Engineer: The target is a Gcp-like domain-containing protein from Helicobacter.

Target sequence: MRHISIALVSIGLPIKCGLYENNILIKEMVSDDLPLIALPRIFESLLPTPKQNAMYRDTKIESIYYANGPGSFTALKLTHIFLHTLAMIYDIKLFATSSFYFTSDSYIKAFGTTYFYCDCNGNISLAHNIAPKNASLFLPKTLDIARFHAHTQPLYILPPI

Starting minibinder sequence: NGIEQYKALQKVIEALEKETGVTKDYTDEEPEEVESKASQGDPHADLLQILQLLKWLYRMAGLYLESLEEEERRGNGPGKKKKN

Computed backbone of the complex, before any changes:
């Protein structure tokens, strides 16, 4: 029985799911589908379901490490519900951190010309009228699990009233 | 335990179906159609997506729980010890 961990970035598109053994990335899956299609398709191949890929039959997913925000509200909501229910079914531990763990940029696309911005103190806000950026989110080669925590509530960033 | 969590999930699904009134429509829709409605601004689209995800998870929970119970029966040779 091989024990693996998952890192999941499902805050927008594309969705990225990484399999980690001893905190080293061994497999990356990428989907351009939204969470309703992507999440069942990814996890039905990994977990003991009728469509499990044979190469994972002797594996146990111990933990999922994921971005709880900021990101698309719909994506965050669906991901939260899906992962917490999945973890209940298969006895998986969940840990979360900021979406900014998964990029070296201080900006993450929100909508239109608006971006989520992370300042040097770690404060997250909306930045408006930002020129298009080509930054993408990525899965690290080495998963730094110390940066994750058990507080997994979605981080919703709202504009000022 | 898994049985209590499985029943709790069923109750959540039933409550959402009752509250939204979408039981007959969403069970026949393909996920791609539900996502298309969300992109068109359908006011129930988020609820439809949540409900479809929960239904998929409920089916997986049922299958998994059944497989664990089957393994226990075979692996243990029924300790029927039991009895009073």
């Amino acid at each position: 029985m091989r024990h693996i961990s998952i890192a999941l970035v499902s805050i927008g598109l594309p969705i990225k799911c990484g399999l980690y053994e001893n905190n080293i990335l061994i497999k990356e899956m990428v989907s351009d589908d939204l969470p309703l299609i992507a999440l069942p398709r990814i996890f039905e191949s990994l977990l003991p379901t009728p469509k499990q890929n044979a190469m994972y039959r002797d594996t146990k997913i111990e933990s999922i490490y994921y971005a709880n925000g900021p990101g698309s509200f719909t994506a965050l909501k669906l991901t939260h519900i899906f992962l917490h229910t999945l973890a209940m079914i298969y006895d998986i531990k969940l840990f979360a951190t900021s979406s900014f763990y998964f990029t070296s940029d201080s900006y993450i696309k929100a909508f239109g010309t608006t971006y989520f911005y992370c300042d040097c103190n770690g404060n997250i806000s909306l930045a408006h009228n930002i020129a298009p950026k080509n930054a993408s989110l990525f899965l690290p080669k080495t998963l730094d699990i110390a940066r994750f925590h058990a507080h997994t509530q979605p981080l919703y960033i709202l504009p000022p009233i | 335990n898994g049985i209590e969590q499985y029943k709790a999930l069923q109750k959540v699904i039933e409550a959402l179906e009752k509250e939204t009134g979408v039981t007959k429509d969403y069970t026949d829709e393909e996920p791609e159609e539900v996502e298309s409605k969300a992109s068109q601004g359908d006011p129930h689209a988020d609820l439809l997506q949540i409900l479809q995800l929960l239904k998929w998870l409920y089916r997986m929970a049922g299958l998994y729980l059944e497989s664990l119970e089957e393994e226990e029966r075979r692996g243990n040779g029924p300790g029927k010890k039991k009895k009073n």

Analyst: All structures and outcomes here are computed predictions, untested by experiment.

Engineer: The first round is E35N. The binder's Glu35, in helix 2, lies against the target's Leu34, Leu36 and Ile37. What does asparagine do?

Analyst: It is predicted to be harmless but no better, so the starting design remains the current lead. Asn35 only grazes those residues, which suggests that the longer side chain's packing adds little at this stage.

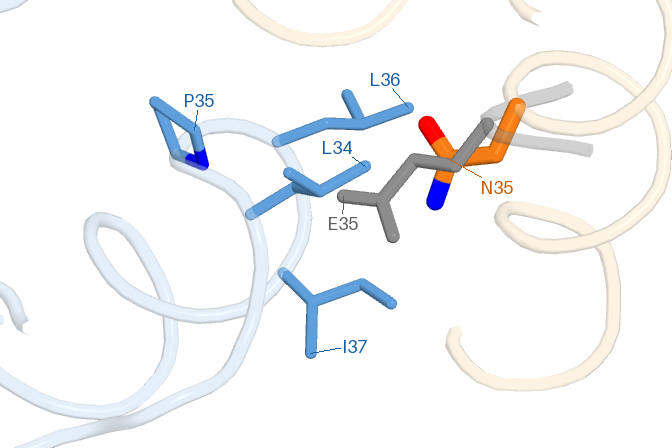
E35N, with the old side chain in gray, the new one in orange, and target residues Leu34, Pro35, Leu36 and Ile37 in blue. These views use one predicted model apiece and draw its polar contacts as dashes; some don't hold up in repeat predictions, and the text doesn't count them.

Engineer: In binder helix 3, Ala61 touches the target's Ile89. How does A61F fare?

Analyst: It ranks better and becomes the current lead. Phe61 still meets Ile89, and its ring probably covers more of that hydrophobic side chain than a methyl group can. The binder also shifts, with helix 2 giving up some contact with the target's Leu36 and Ile37, so the benefit may not be purely local.

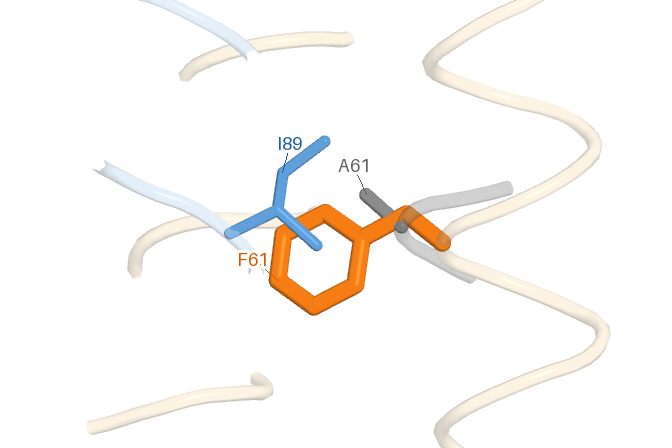
A61F beside the target's Ile89.

Engineer: What about Q49W? The binder's Gln49, in helix 3, rests on the target's Leu78.

Analyst: That is predicted to destabilize the complex severely, and it is dropped. No reliable bound arrangement emerges, so there are no new contacts to inspect. Plausibly the bulky indole has no room against the target helix that carries Leu78.

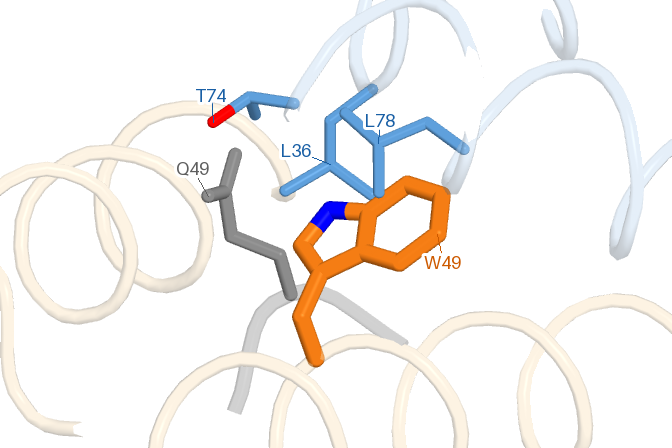
Q49W with the target's Leu36, Thr74 and Leu78.

Engineer: Farther along helix 3, the binder's Tyr64 contacts the target's Pro48 and Tyr90. Does Y64M matter?

Analyst: The ranking hardly moves, and tyrosine stays. Met64 settles on the target's Ile89 instead, so one hydrophobic contact may be making up for those it leaves.

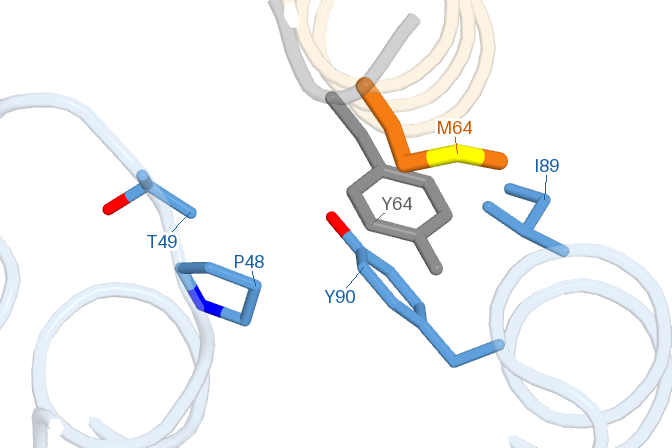
Y64M near the target's Pro48, Thr49, Ile89 and Tyr90.

Engineer: Its binder neighbor Leu63 touches Thr49 in a target loop. What happens with L63Q?

Analyst: It is expected to hurt, so the current lead keeps leucine. Gln63 lies against the target's Pro50 instead. That change of partner doesn't explain the result by itself, though a polar amide may suit this loop's nonpolar atoms less well than leucine does.

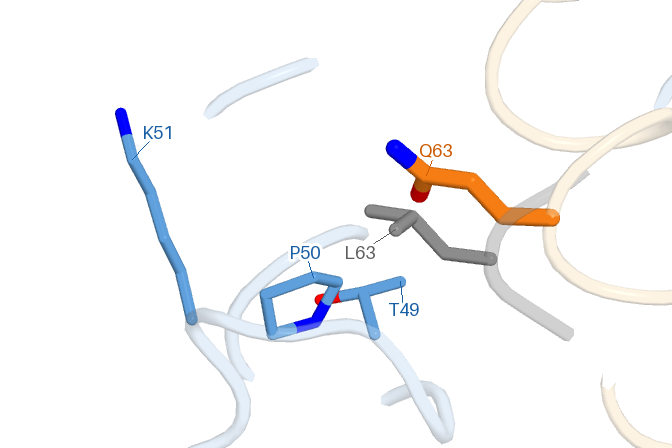
L63Q alongside the target's Thr49, Pro50 and Lys51.

Engineer: The binder's Leu54, also in helix 3, sits against the target's Thr85. How does L54G compare?

Analyst: It ranks far worse and is discarded. The binder can no longer be placed on the target with confidence. Glycine removes a hydrophobic side chain and makes the backbone more flexible, so it may undermine the main interface helix or the binder's own core.

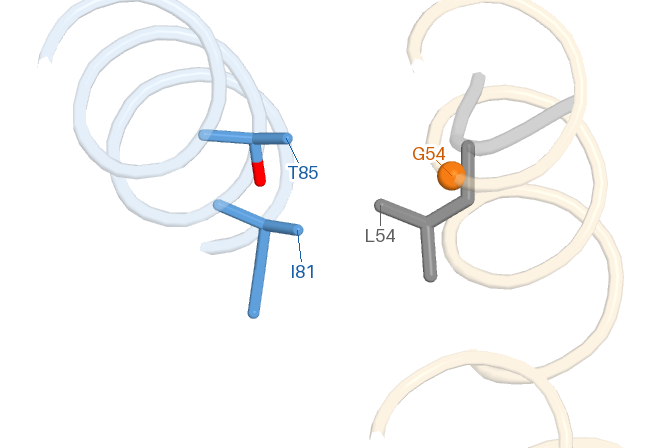
L54G with the target's Ile81 and Thr85.

Engineer: Back at the binder's Gln49, which touches the target's Leu78, what does Q49A do?

Analyst: This replacement is predicted to boost binding, and it joins A61F in the current lead. Ala49 keeps the Leu78 contact. In binder helix 2, Pro31 regains the target's Leu36, while Glu35 meets the target's Pro35 and hydrogen-bonds to the backbone of Leu36. A small residue at position 49 probably lets helix 2 sit closer, which would also fit the poor result with tryptophan.

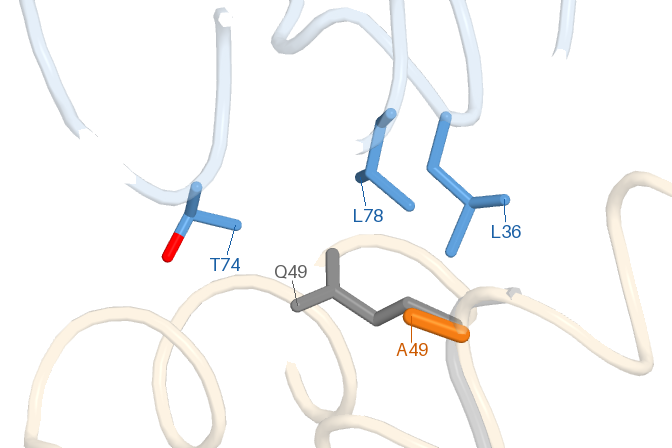
Q49A with the target's Leu36, Thr74 and Leu78.

Engineer: This round pairs G2K with P31K. The binder's Gly2, in helix 1, has no consistent target contact, and its Pro31 lies on the target's Leu36 and Ile37. What is the outcome?

Analyst: Together they are predicted to stabilize the complex, and both are carried forward. Lys2 forms a salt bridge with the target's Asp91 and hydrogen-bonds to the backbone of its Met88 and Ile89. Lysine suits such a spot, since the end of a helix exposes carbonyl oxygens. Lys31 keeps proline's partners.

Elsewhere, binder Asp28 gains a salt bridge to target Arg41, binder Ala38 makes a backbone hydrogen bond to target Thr74, and binder Phe61 reaches target Met88. Some packing by the binder's Glu35, Met60 and Leu63 is lost. Because the replacements come together, neither can take the credit alone.

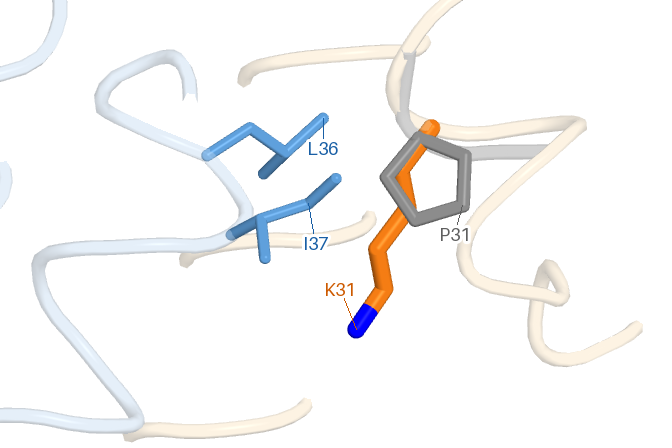
P31K beside the target's Leu36 and Ile37.

Engineer: Leu57, in binder helix 3, nestles among the target's Phe82, Thr85, Leu86 and Ile89. What about L57I?

Analyst: It ranks about level with the current lead and isn't adopted. Ile57 loses Ile89 but holds the others. The binder's Trp56 picks up the target's Phe43 and Leu47, while binder helix 1 loses contacts with the target's Met88. These gains and losses may cancel.

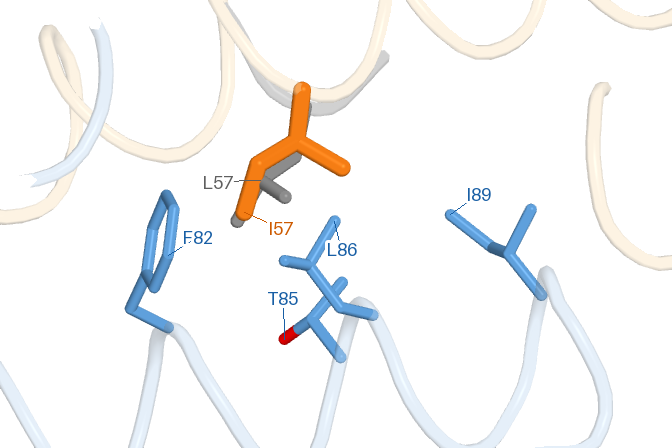
L57I among the target's Phe82, Thr85, Leu86 and Ile89.

Engineer: Gly41 sits in a binder loop and has no lasting contact with the target. Does G41N change anything?

Analyst: It is expected neither to help nor to hurt, so glycine stays. Asn41 finds no steady partner either, which probably explains the result, although the binder's Tyr64 gains a contact with the target's Ile89.

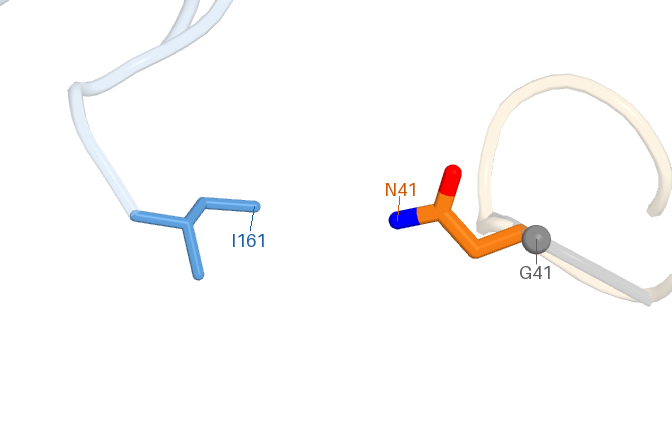
G41N with the target's Ile161.

Engineer: Next come L53M and R73K together, both in binder helix 3. Leu53 touches the target's Leu36, Pro40, Leu78 and Phe82, while Arg73 has no regular partner on the target. How does the pair do?

Analyst: The pair is predicted to be harmless, with no gain, and the current lead stands. Met53 retains all but Pro40, and Lys73 likewise stays free of the target. Both replacements preserve the side chain's character, hydrophobic or positive, which is probably why little changes.

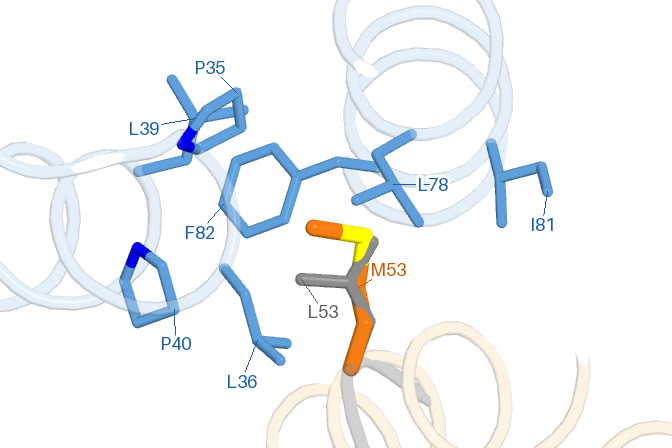
L53M amid target residues including Leu36, Pro40, Leu78 and Phe82.

Engineer: L57Q puts a polar group where the binder's Leu57 meets the target's Phe82, Thr85, Leu86 and Ile89. What follows?

Analyst: The ranking is essentially unchanged, and leucine is retained. Gln57 lies against Phe82 and Thr85 and hydrogen-bonds to the Phe82 backbone. That bond may offset the lost hydrophobic contact. Taken with isoleucine, it suggests that this position accepts different side chains of roughly leucine's size.

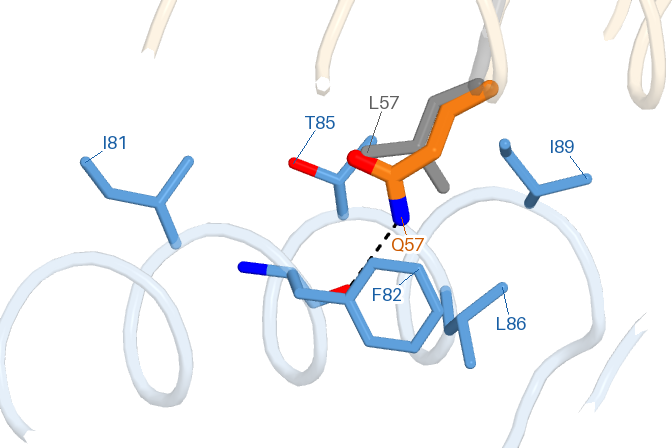
L57Q among the target's Ile81, Phe82, Thr85, Leu86 and Ile89.

Engineer: In binder helix 2, Asp28 has a salt bridge with the target's Arg41, and Ser36 just brushes the target's Leu34. What do D28W and S36V do together?

Analyst: They make no appreciable difference to predicted binding, and neither is kept. Trp28 lies against the target's Ile37 and Arg41, while Val36 still only skims Leu34. The ring's packing may substitute for the salt bridge, but the two replacements can't be judged separately.

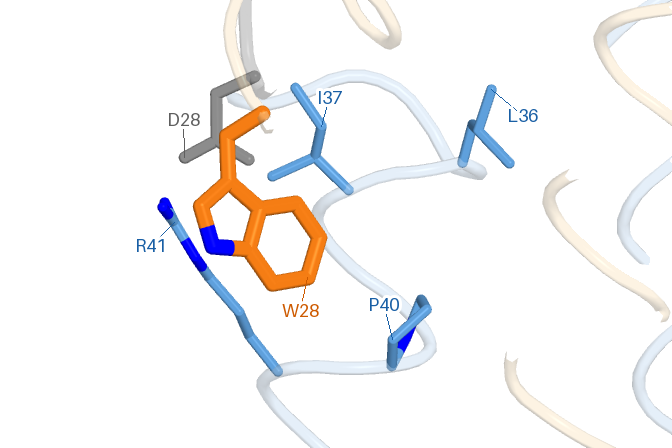
D28W near the target's Leu36, Ile37, Pro40 and Arg41.

Engineer: The binder's Tyr64 now touches just the target's Tyr90. How about Y64F?

Analyst: It comes out about even, leaving the current lead as it is. Phe64 contacts both Ile89 and Tyr90 on the target. Since methionine is also tolerated here, neither the hydroxyl nor the aromatic ring appears essential.

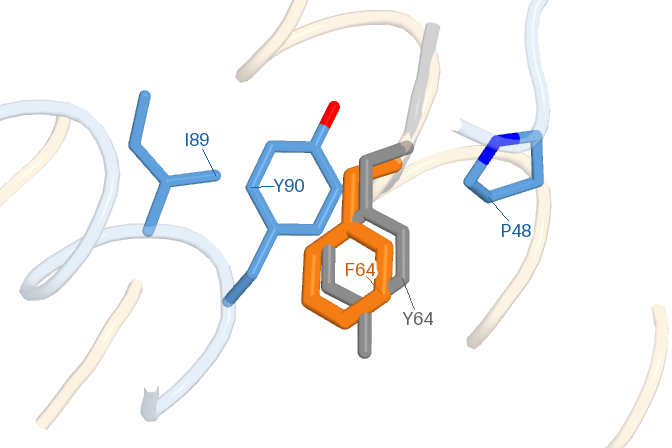
Y64F beside the target's Pro48, Ile89 and Tyr90.

Engineer: Ile50, in binder helix 3, leans on the target's Ile81. What is the effect of I50A?

Analyst: Shortening it is predicted to be harmless, but brings no advantage, so isoleucine remains. Ala50 scarcely reaches the target's Leu78 and Ile81, which implies that the original contact contributes little.

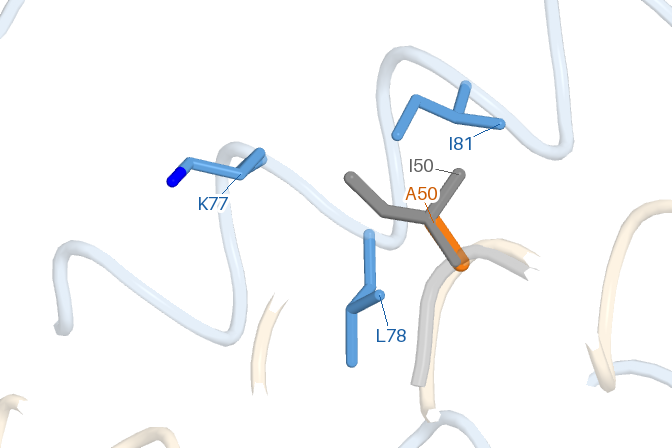
I50A with the target's Lys77, Leu78 and Ile81.

Engineer: And L53S, where the binder's Leu53 contacts the target's Leu36, Pro40, Leu78 and Phe82?

Analyst: It ranks about the same and isn't carried forward. Ser53 makes only glancing contact with Leu36 and Phe82, while the binder's Leu9 and Leu54 both come to rest on the target's Thr85. That may compensate, but the contacts don't fully explain why losing so much packing costs so little.

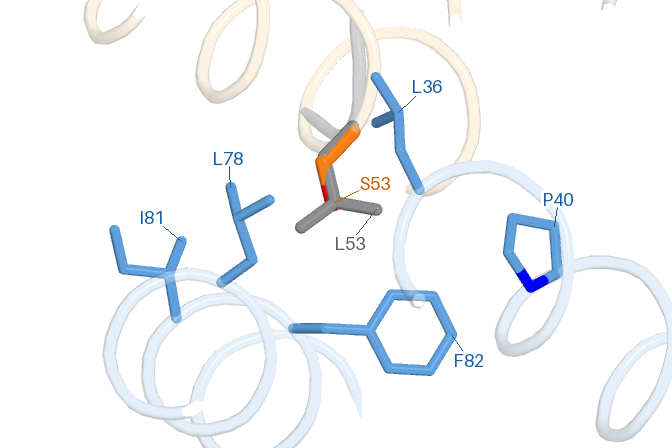
L53S amid the target's Leu36, Pro40, Leu78, Ile81 and Phe82.

Engineer: Which design is best overall?

Analyst: The one carrying G2K, P31K, Q49A and A61F. It ranks far better than the start, and its interface is predicted with confidence.

Its sequence: NKIEQYKALQKVIEALEKETGVTKDYTDEEKEEVESKASQGDPHADLLAILQLLKWLYRMFGLYLESLEEEERRGNGPGKKKKN

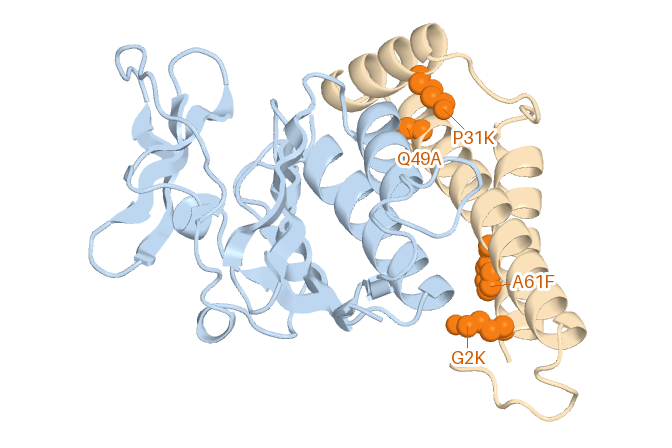
The whole final complex, with the target in pale blue, the binder in pale orange and the side chains that differ from the start as orange spheres.

Engineer: So what does this target want from a binder?

Analyst: The predictions favor a largely hydrophobic helix laid along the target's Leu78, Ile81, Phe82, Thr85 and Ile89, with the binder's Leu53, Trp56 and Leu57 in the middle. The clearest preferences on that helix are a small side chain at 49, a large hydrophobic one such as phenylalanine at 61, and leucine over the alternatives tried at 54 and 63. Binder positions 50, 53, 57 and 64 tolerate the replacements tried, so an extensive contact isn't necessarily an indispensable one.

Around that patch, the favored design has lysines at 2 and 31, supported only as a pair. Its Lys2, Asp28 and Asp46 form salt bridges with the target's Asp91, Arg41 and Lys77, respectively, though the Asp28 bridge appears replaceable. What the predictions disfavor in the binder is great bulk at 49, glycine at 54 and a polar residue such as glutamine at 63.